# Shaping a nanobody against a lipase helper protein

One arginine stands out on the lipase helper protein from Limnohabitans sp. 2KL-1. In the starting model, its side chain was surrounded by polar groups from a 118-residue nanobody, while a nearby helix offered leucines, a tryptophan and a mix of charges.

The target, possibly a single domain of the protein: MSALQANLPAQVKAELDAPRQVLLLQHKVEQLREQGASDDEIYRLRAQTVNPEAAARLAELDREEAAWKNRIAQYQVARQQILQSGDSAAQQQAALQQLQMRQFSAQERPRLTAYEGP

The starting nanobody: EVQLQASGGGLVQPGGSLRLSCAASGIILNFFALSWYRQAPGKQREVVATIDRDGSTYYQDSVEGRFTISRDMAKNTVYLQMNSLKPEDTAVYFCNASRSPSGSDDYWGQGTQVTVSS

Predicted structure:
């Protein structure tokens, strides 16, 4: 913190430091998770470091990311089974399209191409 | 106000390289899944590369091994390094920051044109 920053209101100083605080918080969260910390411990760290509302929002994002990764993993397994089925290319393409429409919304489907590599 | 400022496009010969940049203001990219999309004339917009909050990267099959998505948290910027460019890579490229990994509650940059032609 420079001497000029020391004279600023606390809210303005927090805004100037926000990207660094977020990065440090993320590293600390990763460290705690590696040590087996509970979701409650992660919540308390985030709430103390930022505020309870942000901590709740970050916890929701963690759950959404975990759920998305599970849905993608299931999609990838099902996709490989279709590609290895011995059906014609046309039959496989139709089955893939049905799989995508059953498991993903129209908003979600454009993102699937990033998960279809080897 | 949230702004994503994409740049770095241009005309390049096949086999060439370009680096796209997307600088963000009004959000802190640590809290977002970041993606590059592209849209070729007459085609639907498709995801090319994604980097999640935890740093995991995913690529469309046609670009894997040639394109690299990365981010610089200190500069609040996401990049797409494009190597070994082919005519079929010709498209308008868009950066996207999504609060949800499924693609809801997101922000878009303006497109930047990439043209690969001899």
């Amino acid at each position: 913190m420079s001497a000029l920053q020391a004279n600023l209101p606390a809210q303005v100083k927090a805004e100037l430091d926000a990207p660094r605080q977020v990065l440090l918080l993320q590293h600390k969260v990763e460290q705690l998770r590696e040590q087996g910390a509970s979701d409650d411990e992660i919540y308390r760290l985030r709430a103390q470091t930022v505020n309870p509302e942000a901590a709740a929002r970050l916890a929701e994002l963690d759950r959404e990311e975990a759920a998305w990764k599970n849905r993608i993993a299931q999609y990838q397994v099902a996709r490989q089974q279709i590609l290895q089925s011995g059906d014609s290319a046309a039959q496989q393409q139709a089955a893939l399209q049905q799989l995508q429409m059953r498991q993903f919304s129209a908003q979600e489907r454009p993102r699937l191409t990033a998960y279809e590599g080897p | 106000e949230v702004q994503l400022q994409a740049s770095g496009g241009g005309l390049v010969q096949p086999g060439g390289s370009l680096r796209l940049s997307c600088a963000a203001s009004g959000i802190i990219l640590n809290f977002f899944a970041l993606s590059w999309y592209r849209q070729a004339p007459g085609k639907q917009r498709e995801v090319v590369a994604t980097i999640d909050r935890d740093g995991s990267t995913y690529y469309q099959d046609s670009v894997e091994g040639r394109f690299t998505i990365s981010r610089d948290m200190a500069k609040n910027t996401v990049y797409l390094q494009m190597n070994s460019l082919k005519p079929e890579d010709t498209a308008v490229y868009f950066c996207n920051a999504s609060r949800s990994p499924s693609g809801s509650d997101d922000y878009w940059g303006q497109g930047t044109q990439v043209t690969v032609s001899s």

That arginine is the target's Arg111, with both chains numbered sequentially rather than by an antibody scheme. The structures, and every verdict on whether binding rose, fell or held, came from computation rather than measurement. Each candidate was made from and compared with the parent sequence, the best design up to that point. All mutations are in the nanobody.

## Candidate 1: Ser56Asp

Ser56Asp was predicted to strengthen binding. In CDR2, the serine had only grazed the target's Lys69, whereas aspartate formed a salt bridge with it. The nanobody's Asp52 joined in, though it also came close to the target's like-charged Glu65. Better charge pairing around the lysine probably explains the gain, and this became the parent sequence.

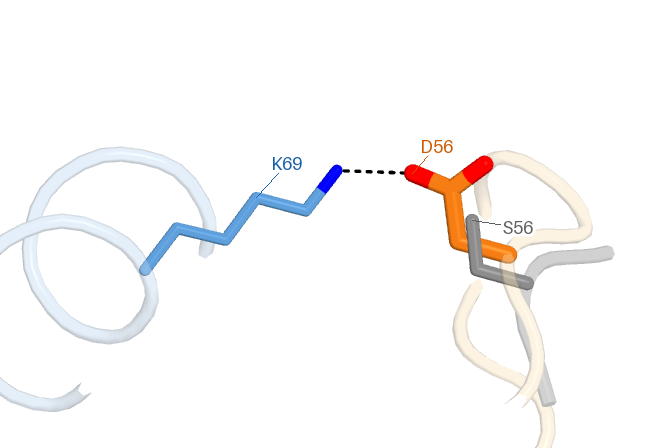
Ser56Asp beside the target's Lys69, with the old side chain in gray, the new one in orange and target residues in blue. The close-ups each come from a single predicted structure, whose polar contacts are dashed; the description keeps to bonds found in a majority of the models.

## Candidate 2: Phe31Leu

Phe31Leu left predicted binding about the same and was not kept. The CDR1 phenylalanine had rested against the target's Val22 and Leu58, while the smaller leucine only brushed Leu58 and Leu61. The aromatic ring's packing was apparently dispensable.

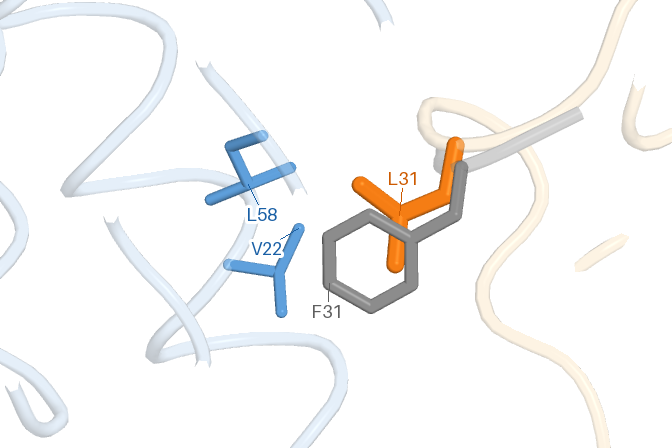
Phe31Leu with the target's Val22 and Leu58.

## Candidate 3: Arg53Lys/Asp54Glu/Asp106Gly

Arg53Lys/Asp54Glu/Asp106Gly was predicted to bind far more weakly and was discarded. In CDR2, Arg53 had lain against the target's Leu61, hydrogen-bonded to its backbone and paired with Asp62 and Glu65, while Asp54 paired with the target's Lys69. In CDR3, Asp106 had bridged to the target's Arg111. Lysine cannot reproduce arginine's broad hydrogen bonding and glycine has no charge, but the mutant could not be placed reliably on the target, so the cause remains open.

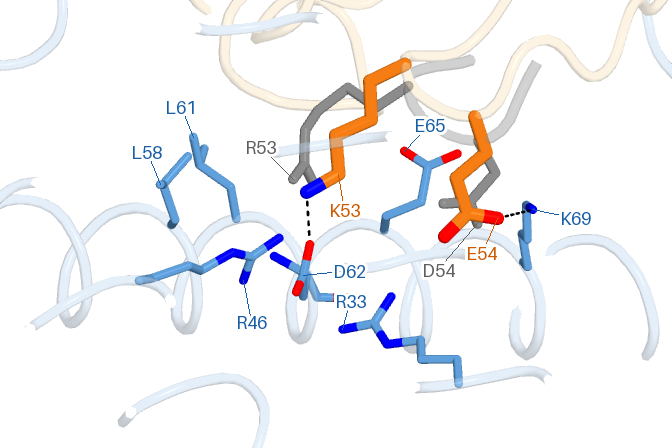
Arg53Lys and Asp54Glu near the target's Leu61, Asp62, Glu65 and Lys69.

## Candidate 4: Asn30Leu/Arg99Gln

Asn30Leu/Arg99Gln was computed to be favorable and became the parent sequence. CDR1 position 30 traded asparagine's contact with the target's Val22 for leucine packing against Leu58. In CDR3, Arg99 had scarcely reached the target's Leu61, whereas glutamine hydrogen-bonded to the target's Arg57. A hydrophobic match and a neutral partner for a positive charge both make chemical sense, and either could have helped.

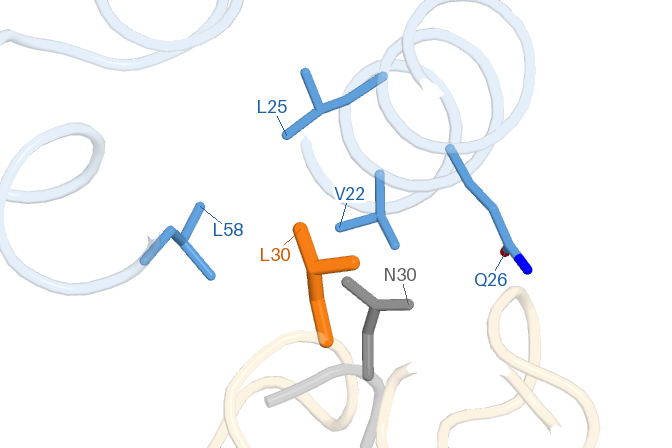
Asn30Leu among the target's Val22, Leu25, Gln26 and Leu58.

## Candidate 5: Asp54Thr

Asp54Thr was computed to be roughly neutral, so the parent sequence stood. Aspartate had paired with the target's Lys69 but sat near the negative Glu65. Threonine removed that repulsion and offered the lysine only a hydrogen bond, so gain and loss may have canceled.

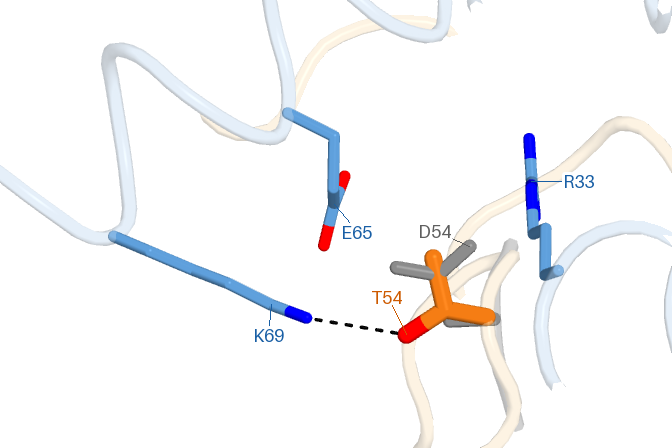
Asp54Thr with the target's Arg33, Glu65 and Lys69.

## Candidate 6: Gln99Asn/Pro101Leu

Gln99Asn/Pro101Leu was predicted to weaken binding and was dropped. The shorter asparagine lost glutamine's hydrogen bond to the target's Arg57. Leucine kept proline's contact with the target's Trp68 but not with Glu65. Less reach or a more flexible CDR3 could account for the decline.

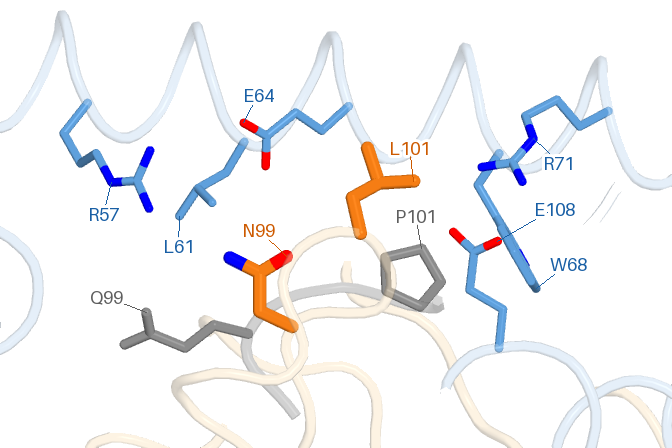
Gln99Asn and Pro101Leu near the target's Arg57, Leu61 and Trp68, with the old binder laid onto the new pose.

## Candidate 7: Tyr59Asn

Predicted binding was essentially unchanged by Tyr59Asn, which was not adopted. This CDR2 position lost a backbone-to-backbone hydrogen bond with the target's Ala114, suggesting that the bond mattered little. Elsewhere, the nanobody's Ser98 replaced Asn96 as a partner for the target's Arg111.

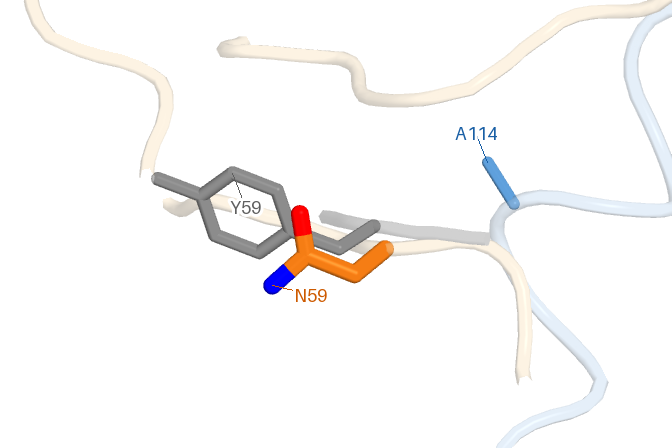
Tyr59Asn next to the target's Ala114.

## Candidate 8: Gln99Asp/Pro101Val

Gln99Asp/Pro101Val was predicted to diminish binding sharply and was set aside. Despite its complementary charge, aspartate failed to engage the target's Arg57 as glutamine had. Valine touched the target's Trp68 but lost Glu65. These contacts resemble candidate 6 and do not explain the steeper drop.

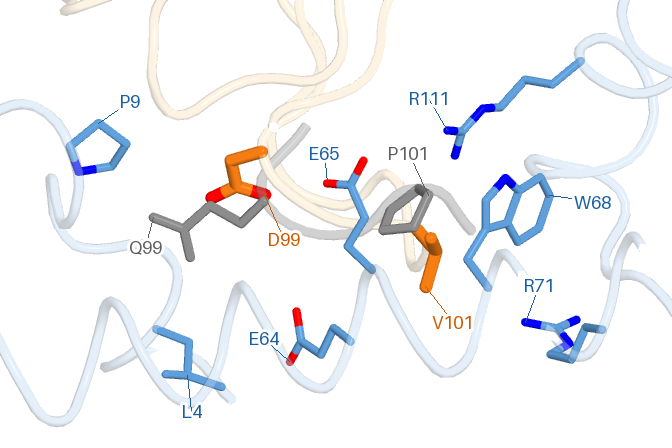
Gln99Asp and Pro101Val near the target's Glu64, Glu65, Trp68 and Arg111.

## Candidate 9: Leu30Tyr/Pro101Thr

Leu30Tyr/Pro101Thr was computed to be unfavorable, leaving the parent sequence in place. Tyrosine lay against the target's Gln26 instead of Leu58. Threonine stayed on the target's Trp68 and made a backbone hydrogen bond to Arg111, but that arginine lost the nanobody's Asn96 and Asp106. Every proline replacement tried accompanied a predicted loss, though none was tested alone.

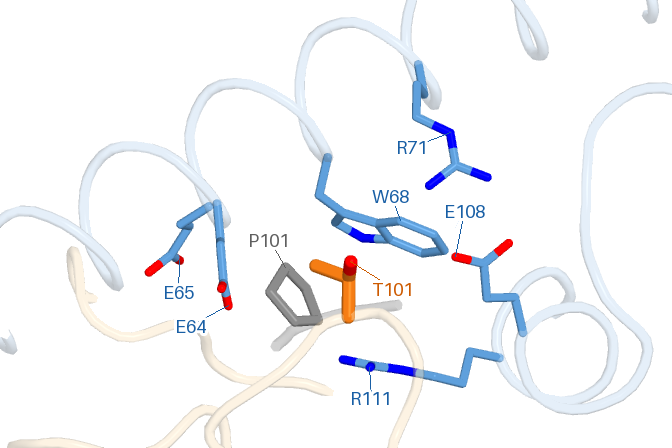
Pro101Thr with the target's Glu65, Trp68, Glu108 and Arg111.

## Candidate 10: Asp54Ser/Asp105Glu

Asp54Ser/Asp105Glu was predicted to bind more tightly and became the parent sequence. Serine gave up the salt bridge to the target's Lys69 but hydrogen-bonded to Glu65 through both side chain and backbone, turning a repulsive neighbor into a partner. Threonine had not made those bonds. CDR3 position 105 had no lasting target contact before or after, so serine is the likelier contributor, although it was not isolated.

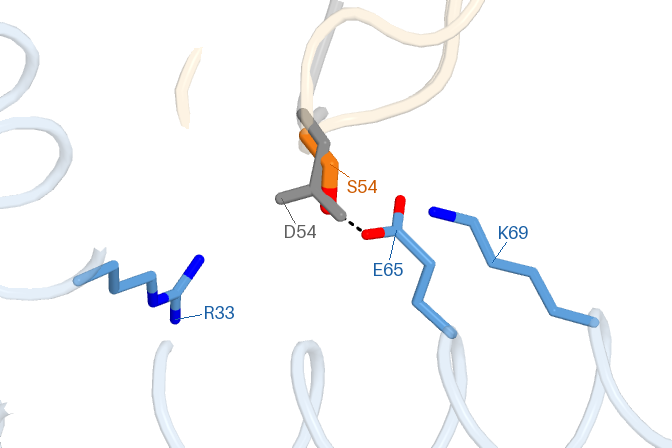
Asp54Ser beside the target's Arg33, Glu65 and Lys69.

## Candidate 11: Leu30Asn/Ser54Asp

Leu30Asn/Ser54Asp was predicted to bind more weakly and was not retained. Asparagine exchanged packing on the target's Val22 and Leu58 for a hydrogen bond to Gln26. Aspartate recovered the salt bridge to the target's Lys69 but again crowded Glu65 with negative charge. This double reversion supports the earlier choices without separating them.

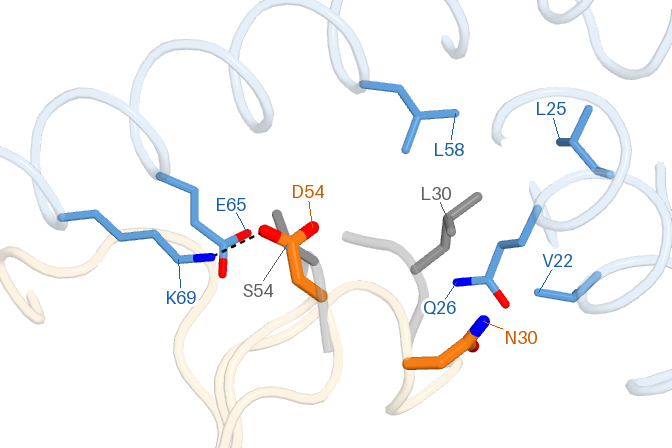
Leu30Asn and Ser54Asp with the target's Val22, Gln26, Leu58, Glu65 and Lys69.

## Candidate 12: Ser102Asp/Ser104Arg

Ser102Asp/Ser104Arg made little difference to predicted binding, and the parent sequence stayed. CDR3 position 102 remained at the fringe of the target's Gln107 and Glu108. Where Ser104 had made no stable contact, arginine bridged to the target's Glu64 but also approached the positive Arg57. That repulsion, or placing aspartate near the target's Glu108, may have offset the new bridge.

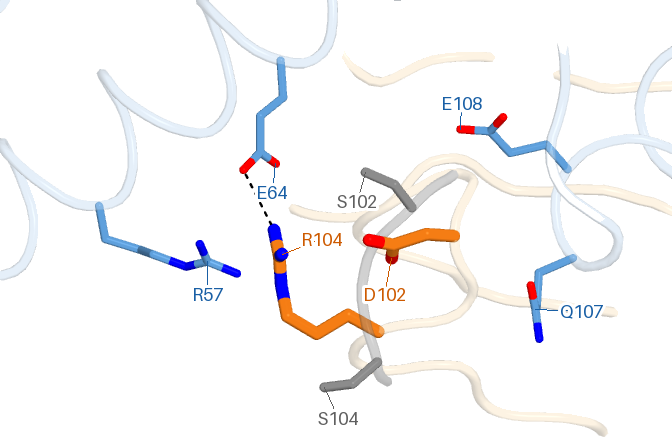
Ser102Asp and Ser104Arg with the target's Arg57, Glu64, Gln107 and Glu108.

## Candidate 13: Ala33Ile/Tyr59Pro/Ser104Arg

Ala33Ile/Tyr59Pro/Ser104Arg was predicted to boost binding and became the parent sequence. Arg104 again paired with the target's Glu64 near Arg57. In CDR1, Ile33 just reached the target's Arg111, which alanine had not, while Pro59 gave up the backbone bond to Ala114.

The nanobody also shifted on the target. Its Asn96 regained the target's Arg111 and its Gln99 settled against Leu61, while its Leu30 left Val22 and Leu58. Since Arg104 also appeared in the neutral candidate 12, the gain may reflect the combination and the new pose.

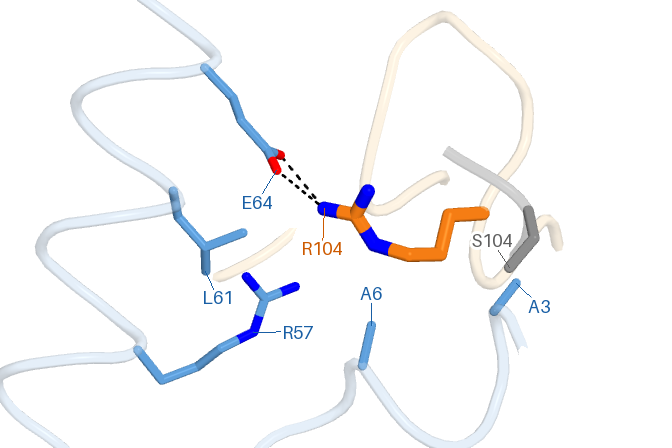
Ser104Arg near the target's Arg57, Leu61 and Glu64.

## Candidate 14: Ile28Leu

Ile28Leu was predicted to preserve binding at about the same level and was not carried forward. In CDR1, leucine kept isoleucine's contact with the target's Lys13 and added Val22. This position seemed to accept either hydrophobic shape.

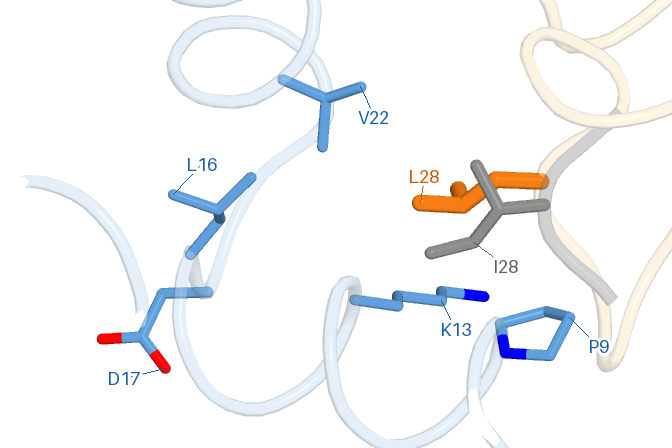
Ile28Leu with the target's Lys13, Leu16 and Val22.

## Candidate 15: Ser35Ala/Ser100Arg

Ser35Ala/Ser100Arg was computed to be strongly unfavorable and was rejected. Both serines, in CDR1 and CDR3 respectively, had lightly touched the target's Arg111. Alanine lost that contact, while Arg100 bridged to the target's Glu60 and Glu64 and came close to Arg57. The nanobody's Asn96 lost its bond to the target's Arg111, although Asp106 paired with it again. Crowded positive charge or a disturbed arginine site may have outweighed the added salt bridges.

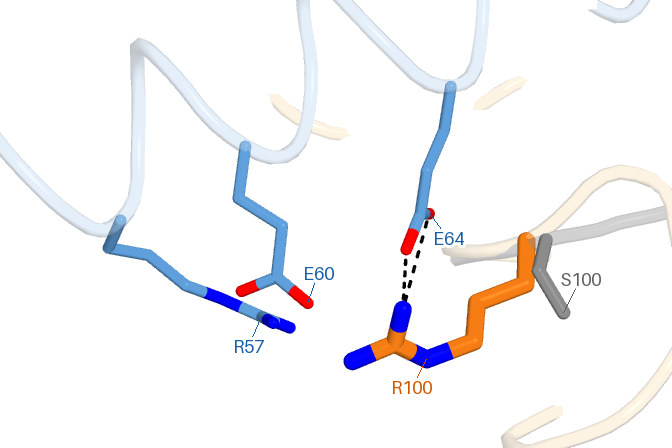
Ser100Arg beside the target's Arg57, Glu60 and Glu64.

## Candidate 16: Tyr58Arg/Ser100Gly

Tyr58Arg/Ser100Gly was predicted to weaken binding greatly and was not kept. The CDR2 tyrosine had covered the target's Ala114 and Tyr115, whereas arginine held only Tyr115. Glycine kept serine's marginal contacts but may have loosened CDR3. The nanobody's Ser54 and Asn96 also lost their hydrogen bonds to the target's Glu65 and Arg111, suggesting a wider disturbance.

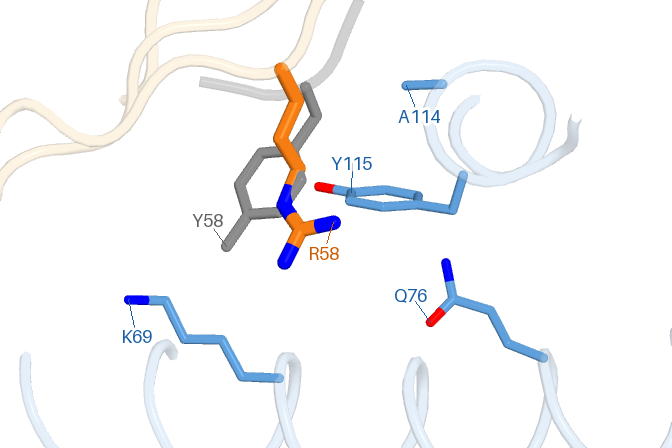
Tyr58Arg with the target's Lys69, Ala114 and Tyr115.

## Candidate 17: Tyr107Thr

Tyr107Thr alone was predicted to bind much more weakly and was discarded. The tyrosine had merely skimmed the target's Asn7, threonine made no steady contact, and the nanobody's Asp106 regained the target's Arg111. The contacts do not explain so large a loss; perhaps the ring supports the shape of CDR3.

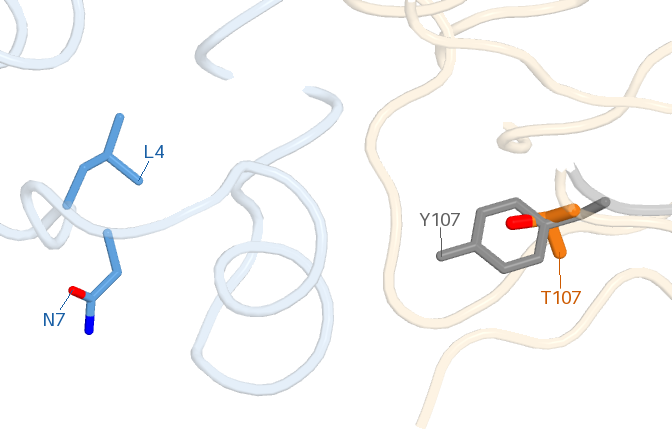
Tyr107Thr near the target's Leu4 and Asn7.

## Candidate 18: Phe32Ile/Ser98Asn/Glu105Arg

Phe32Ile/Ser98Asn/Glu105Arg was predicted to diminish binding and was not adopted. In the parent sequence, Glu105 now packed against and hydrogen-bonded to the target's Asn7, and arginine did neither. Ile32 in CDR1 lost a faint contact with the same residue, while position 98 stayed marginal to the target's Arg111. The nanobody's Ser54 and Asn96 again lost their hydrogen bonds, so several changes could have contributed.

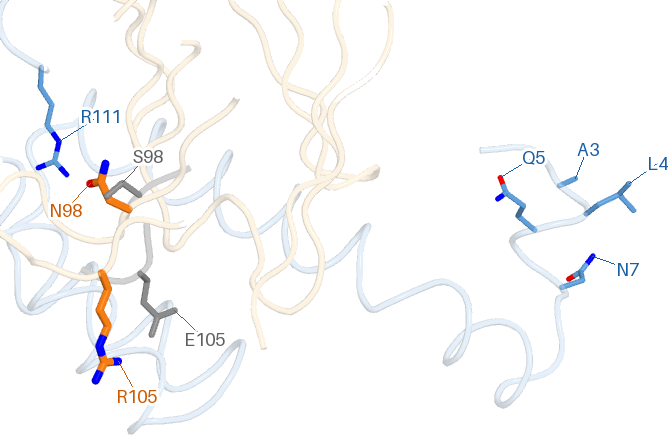
Ser98Asn and Glu105Arg with the target's Leu4, Asn7 and Arg111.

## What this target wants from a binder

The best design was candidate 13, carrying Asn30Leu/Ala33Ile/Asp54Ser/Ser56Asp/Tyr59Pro/Arg99Gln/Ser104Arg/Asp105Glu. It was predicted to bind far more tightly than the starting nanobody, with a confidently modeled interface.

Its sequence: EVQLQASGGGLVQPGGSLRLSCAASGIILLFFILSWYRQAPGKQREVVATIDRSGDTYPQDSVEGRFTISRDMAKNTVYLQMNSLKPEDTAVYFCNASQSPSGREDYWGQGTQVTVSS

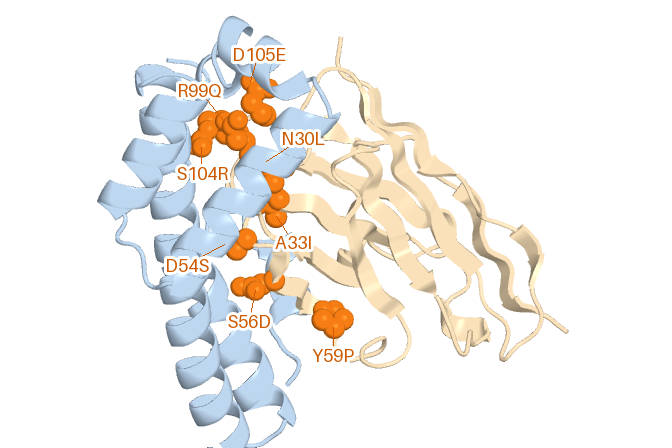
The final complex, with the target in pale blue, the nanobody in pale orange and side chains that differ from the start as orange spheres.

In CDR2, the predictions favor careful charge placement. Aspartates at 52 and 56 pair with the target's Lys69, and Asp56 was the only mutation to improve predicted binding on its own. A small, neutral serine suits position 54 beside the target's Glu65. Arg53 engages the target's Leu61 and Asp62, and the aromatic Tyr58 covers Ala114 and Tyr115.

In CDR3, they favor Asn96 for hydrogen bonding to the target's Arg111, a glutamine at 99 long enough to reach Arg57, and Pro101 against Trp68. Arg104 and Glu105 meet the target's Glu64 and Asn7. CDR1 supplies hydrophobic side chains at 28, 30 and 31, with some latitude at 28 and 31, and framework Val47 packs against the target's Arg111, Thr113 and Ala114.

The predictions argue against replacing the nanobody's Tyr107 with threonine and, less directly because other mutations came along, against shortening Gln99, replacing Pro101 or Ser100, or altering Arg53 or Tyr58. They also discourage adding a salt bridge without checking its neighbors: on this surface, a charge that attracts one residue often sits beside another that repels it.